# Fitting a nanobody to a DUF2007 domain

The surface our nanobody covers is mostly helical: two stretches of the target, rich in acidic side chains, with a glycine-rich turn where the first helix ends. The target is a DUF2007 domain-containing protein from Bacteroidales.

Target sequence: MKDLKSKTLILRTYETLAEAMYDKQALEQGGIQSFLSDSTVVQLYPMFSSPFGGIKLHVFEHDEEAANKLLDEIHADEKP

Starting nanobody: QVQLQESGGGLVQAGGSLRLSCAASGSISSHSLRTWYRQAPGKQREWVATMVSEDTIRYASSVEGRFTLSRDNAKNTVYLQMNSLKPEDTAVYYCNLLSRRGNYWGQGTQVTVSS

Numbering runs sequentially along each chain, not by an antibody scheme. At the outset, the binder's CDR3 lies along target Tyr22 to Gln29, CDR2 reaches from Gly30 to Lys69 and Glu73, and CDR1 meets Asp77. Every structure and binding effect here is computed, not measured. Substitutions are always in the binder, and we compare each variant with the current lead.

## T50V and L98V

T50V with L98V ranks far worse. In the starting binder, Thr50 hydrogen-bonds to the target's Gln29 backbone, and Leu98 rests on Tyr22, Gln25, Ala26 and Gln29. Valine removes the hydroxyl at one site and shortens the reach at the other, but the variant has no reliable pose to show which matters.

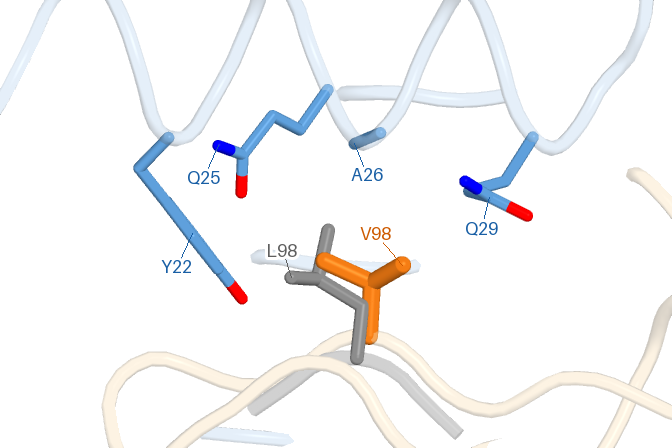
L98V beside target Tyr22, Gln25, Ala26 and Gln29, with the old side chain gray, the new one orange and target residues blue. The close-ups each come from a single predicted structure, whose polar contacts are dashed; a bond that most other predictions lack is treated as absent in the text.

## H31R and L98F

H31R with L98F is predicted to be beneficial. Arg31 keeps histidine's contact with target Asp77 and adds a salt bridge. Phe98 covers the same residues as leucine, plausibly more fully. Nearby, binder Arg100 trades its hydrogen bond to His75 for a backbone hydrogen bond with Tyr22. We carry both substitutions forward, unable to divide the credit.

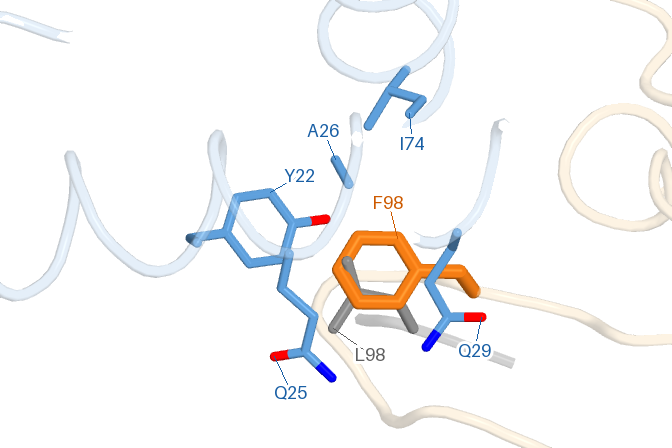
L98F among target Tyr22, Gln25, Ala26, Gln29 and Ile74.

## T35Q, V52K and N103T

Together, T35Q, V52K and N103T are predicted to destabilize the complex severely, and no dependable pose emerges. The lead's Thr35 and Asn103 only graze the target, while Val52 lies against its Lys69 and Leu70. A lysine there might repel Lys69.

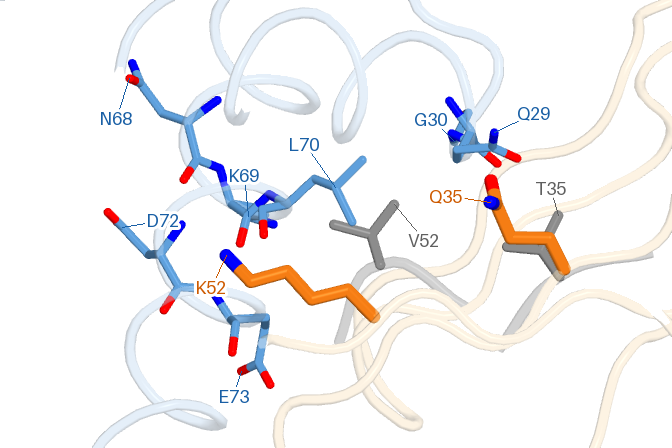
V52K and T35Q overlaid on the earlier pose, near target Gln29, Lys69 and Leu70.

## T50E and N103R

T50E plus N103R ranks far worse, again without a trustworthy pose. Binder Thr50 sits on target Gly30, where a longer, charged glutamate may find neither room nor a partner. The arginine replacing the peripheral Asn103 could also contribute.

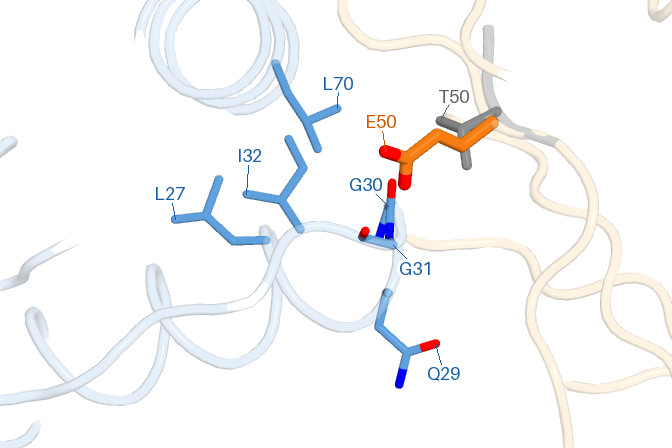
T50E overlaid on the earlier pose, near target Gln29, Gly30 and Gly31.

## T50R and R100K

The prediction for T50R with R100K is strongly deleterious, and the binder's placement becomes uncertain. Arginine may crowd target Gly30. The lead's Arg100 lies on Tyr22 and pairs with Glu78; lysine keeps that charge but lacks the flat guanidinium group suited to an aromatic neighbor.

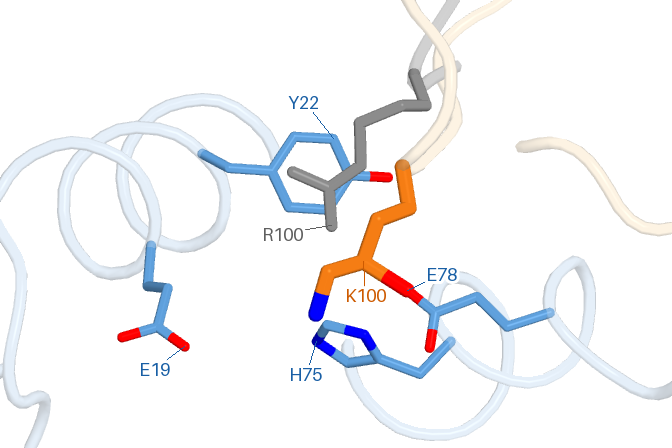
R100K with target Glu19, Tyr22, His75 and Glu78.

## V52Y and F98T

V52Y and F98T together rank far worse, with no credible complex to inspect. Tyrosine may be too bulky where valine meets target Lys69 and Leu70, and threonine probably cannot cover the patch from Tyr22 to Gln29 as the ring does.

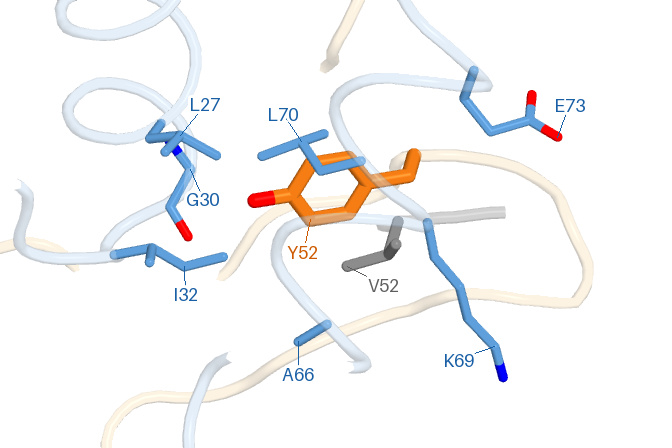
V52Y overlaid on the earlier pose, near target Lys69, Leu70 and Glu73.

## T50A and T56Y

T50A with T56Y is predicted to stabilize the complex. Ala50 touches target Gly30 more lightly than threonine did. Tyr56 gives up threonine's hydrogen bond to Lys69, but spreads over Ala66, Lys69 and Leu70 and hydrogen-bonds to the Ala66 backbone. The broader coverage may explain the gain, though neither substitution is tested alone. This becomes the current lead.

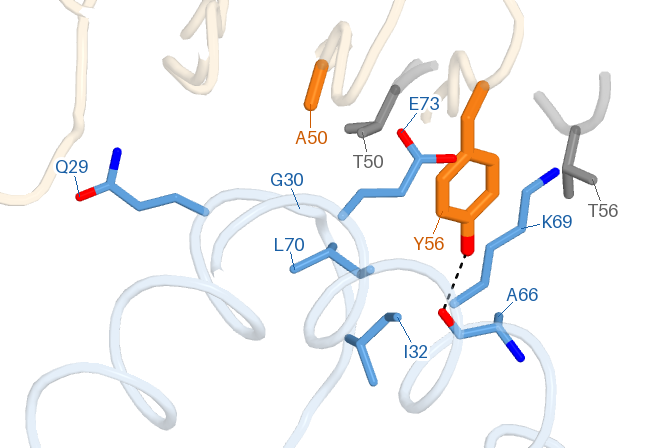
T56Y and T50A facing target Gly30, Ala66, Lys69 and Leu70.

## S32N, S53I and D55E

The combination of S32N, S53I and D55E ranks better. Where Asp55 only brushed target Lys69, the longer Glu55 forms a salt bridge, despite approaching the like-charged Glu73. Ile53 loses serine's hydrogen bond to Glu73, and binder position 32 makes no lasting contact before or after.

The surroundings adjust too: binder Arg31 gains a hydrogen bond to the Glu73 backbone, Leu33 reaches Gly30, and Val52 leaves Leu70. All three substitutions go forward.

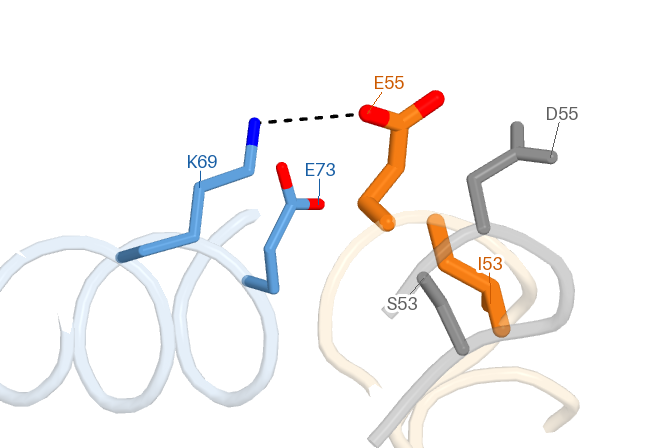
D55E and S53I beside target Lys69 and Glu73.

## R31G, Y56R and F98G

R31G, Y56R and F98G are jointly predicted to be highly deleterious, leaving no convincing pose. The glycines strip away side chains that engage target Glu73 and Asp77 at one site and Tyr22 through Gln29 at the other. Arginine puts a positive charge near Lys69, replacing a tyrosine that by now also covers Ile32 and hydrogen-bonds to the Gly30 backbone.

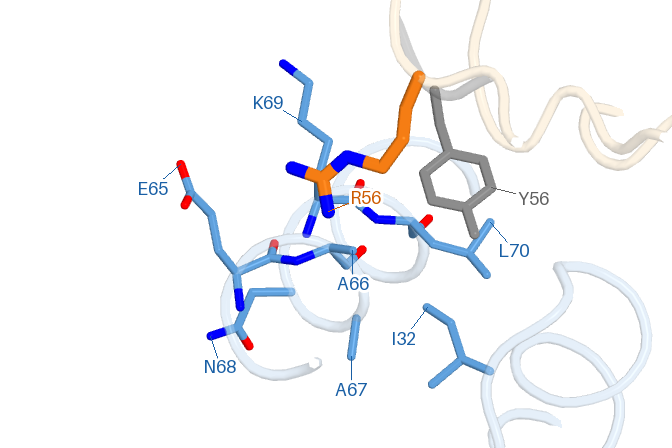
Y56R overlaid on the earlier pose, near target Ile32, Ala66, Lys69 and Leu70.

## S29R and V52I

S29R with V52I ranks worse. Binder Ser29 hydrogen-bonded to target Asp77, and Arg29 forms a salt bridge there. But Ile52 sits on Gly30, Lys69 and Leu70 instead of valine's Glu73 and Ile74. Binder Glu55 loses Lys69, and Arg31 loses the Glu73 backbone while pairing with Asp77. The new charge pairs apparently do not repay the rearrangement.

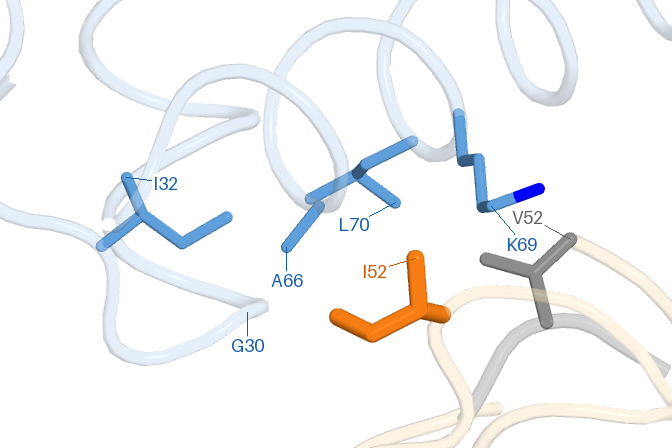
V52I near target Gly30, Lys69 and Leu70, with the old binder overlaid on the new pose.

## V52I and S99Q

Paired with S99Q, V52I is predicted to be neutral. This time Ile52 keeps target Glu73 and Ile74 and adds Leu70, while Gln99, like serine, merely skims Tyr22. Hydrogen bonding to Asp77 passes from binder Ser29 to Ser30. Isoleucine can apparently be tolerated, which casts suspicion on S29R in the previous variant. The current lead stays.

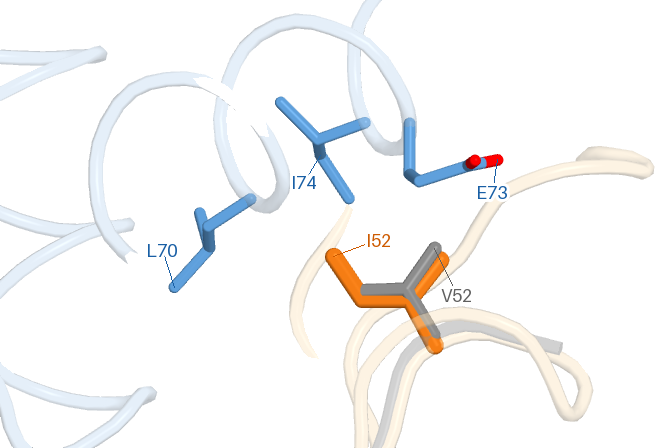
V52I against target Leu70, Glu73 and Ile74.

## L33H and A50N

A large destabilization is predicted for L33H with A50N, and the pose is unresolved. The lead's Leu33 rests on target Ala26, Gln29 and Gly30, and its Ala50 on Gly30. This close fit may leave more polar side chains without hydrogen-bond partners.

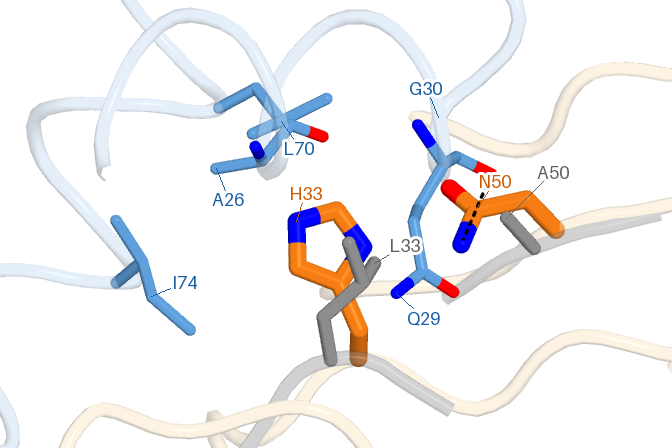
L33H and A50N around target Ala26, Gln29 and Gly30.

## T35N and A50L

T35N with A50L ranks far worse. Asn35 loses the hydrogen bond that the lead's Thr35 makes to the target's Gln29 backbone. Leu50 still touches Gly30, but binder Leu33 slips from Gln29 and Gly30 toward Ile74, and Glu55 loses its bridge to Lys69. The larger leucine may be prying the surfaces apart.

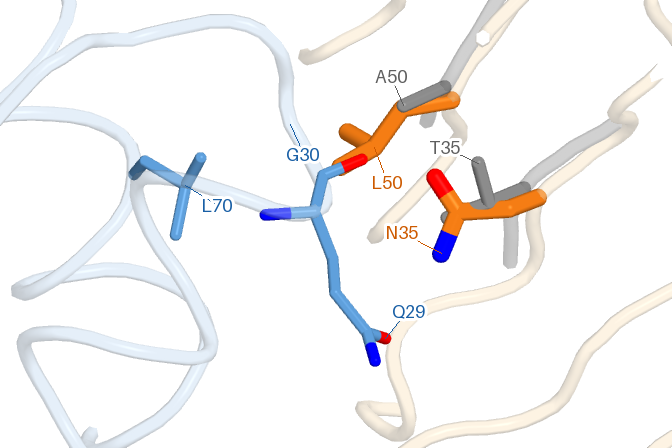
A50L and T35N near target Gln29, Gly30 and Leu70.

## R58L and N96G

R58L plus N96G is predicted to be strongly deleterious. Leu58 touches target Gly30 but cannot replace arginine's salt bridge to Asp63. Gly96 forfeits asparagine's hydrogen bond to Gln29, and binder Thr35 loses its bond to that residue's backbone. Either site could account for the drop.

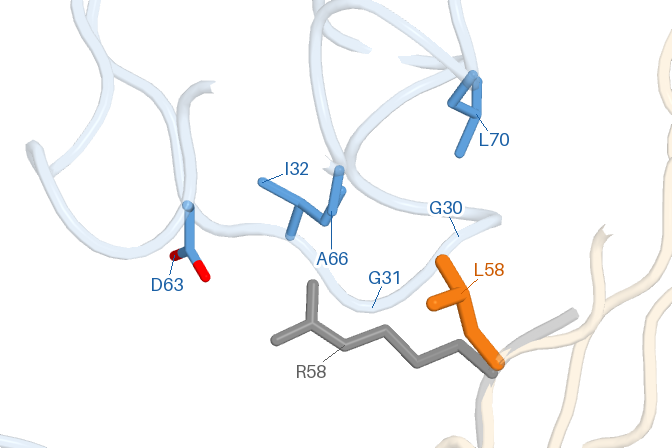
R58L near target Gly30, Ile32 and Asp63.

## Y56S and F98L

With Y56S and F98L, the design ranks worse. Ser56 keeps none of tyrosine's steady contacts, and binder Glu55 loses its bridge to target Lys69. Leu98 meets the same residues as phenylalanine, so the contacts point more toward position 56, without isolating it.

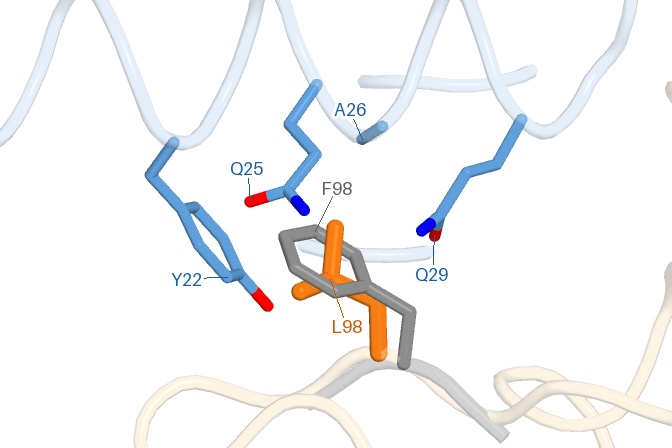
F98L against target Tyr22, Gln25, Ala26 and Gln29.

## R31K and E55Y

R31K with E55Y is predicted to destabilize the complex greatly, and the pose shifts. Lys31 touches target Glu73 without arginine's salt bridge, backbone hydrogen bond or contacts with Ala76 and Asp77. Tyr55 has no lasting contact where glutamate paired with Lys69. Keeping the positive charge at position 31 does not rescue this combination.

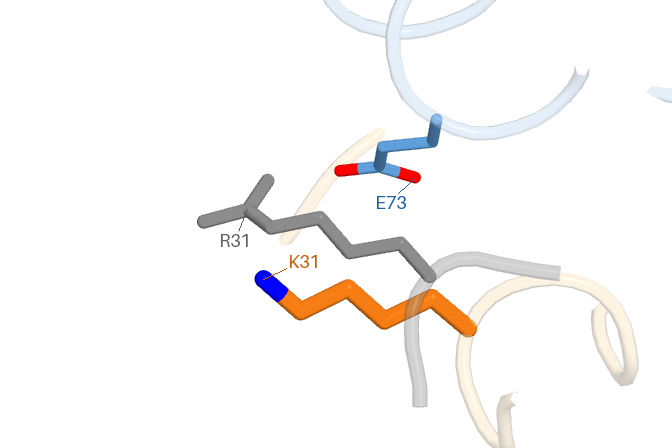
R31K beside target Glu73, with the old binder overlaid on the new pose.

## The resulting design

The best design overall combines H31R, S32N, T50A, S53I, D55E, T56Y and L98F. It ranks far better than the start, and its interface is predicted with confidence.

Final nanobody: QVQLQESGGGLVQAGGSLRLSCAASGSISSRNLRTWYRQAPGKQREWVAAMVIEEYIRYASSVEGRFTLSRDNAKNTVYLQMNSLKPEDTAVYYCNLFSRRGNYWGQGTQVTVSS

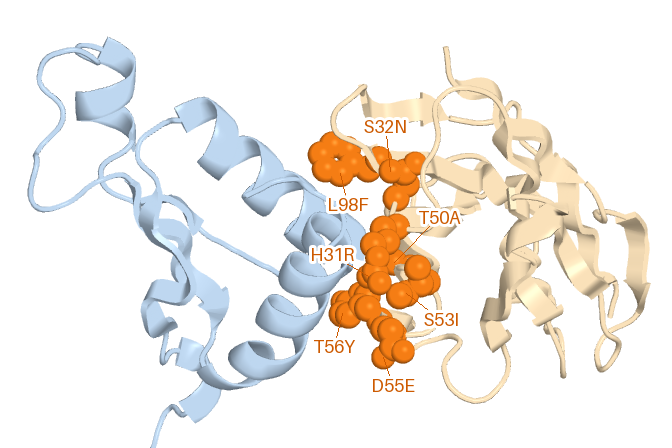
The whole final complex, with the target pale blue, the binder pale orange and side chains that differ from the start as orange spheres.

## What this target wants

Because substitutions come in groups, these preferences are inferences. At the center, the predictions favor a close fit around target Gln29 and Gly30: small alanine at binder position 50, hydrophobic Leu33, and hydrogen bonds from Thr35, Trp47, Asn96 and Asn103.

On either side, they favor aromatic rings, with binder Phe98 on the helix from Tyr22 to Gln29, and Tyr56 across Ile32, Ala66, Lys69 and Leu70. Position 52 suits a modest aliphatic side chain.

Around the edge, they favor long, complementary charges: binder Arg31 with target Glu73, Arg58 with Asp63, Arg100 with Glu19 and Glu78, and Glu55 with Lys69.

The predictions argue against bulk or charge at binder position 50, lysine or tyrosine at 52, small residues at 56 or 98, and new salt bridges that come at the expense of the surrounding fit.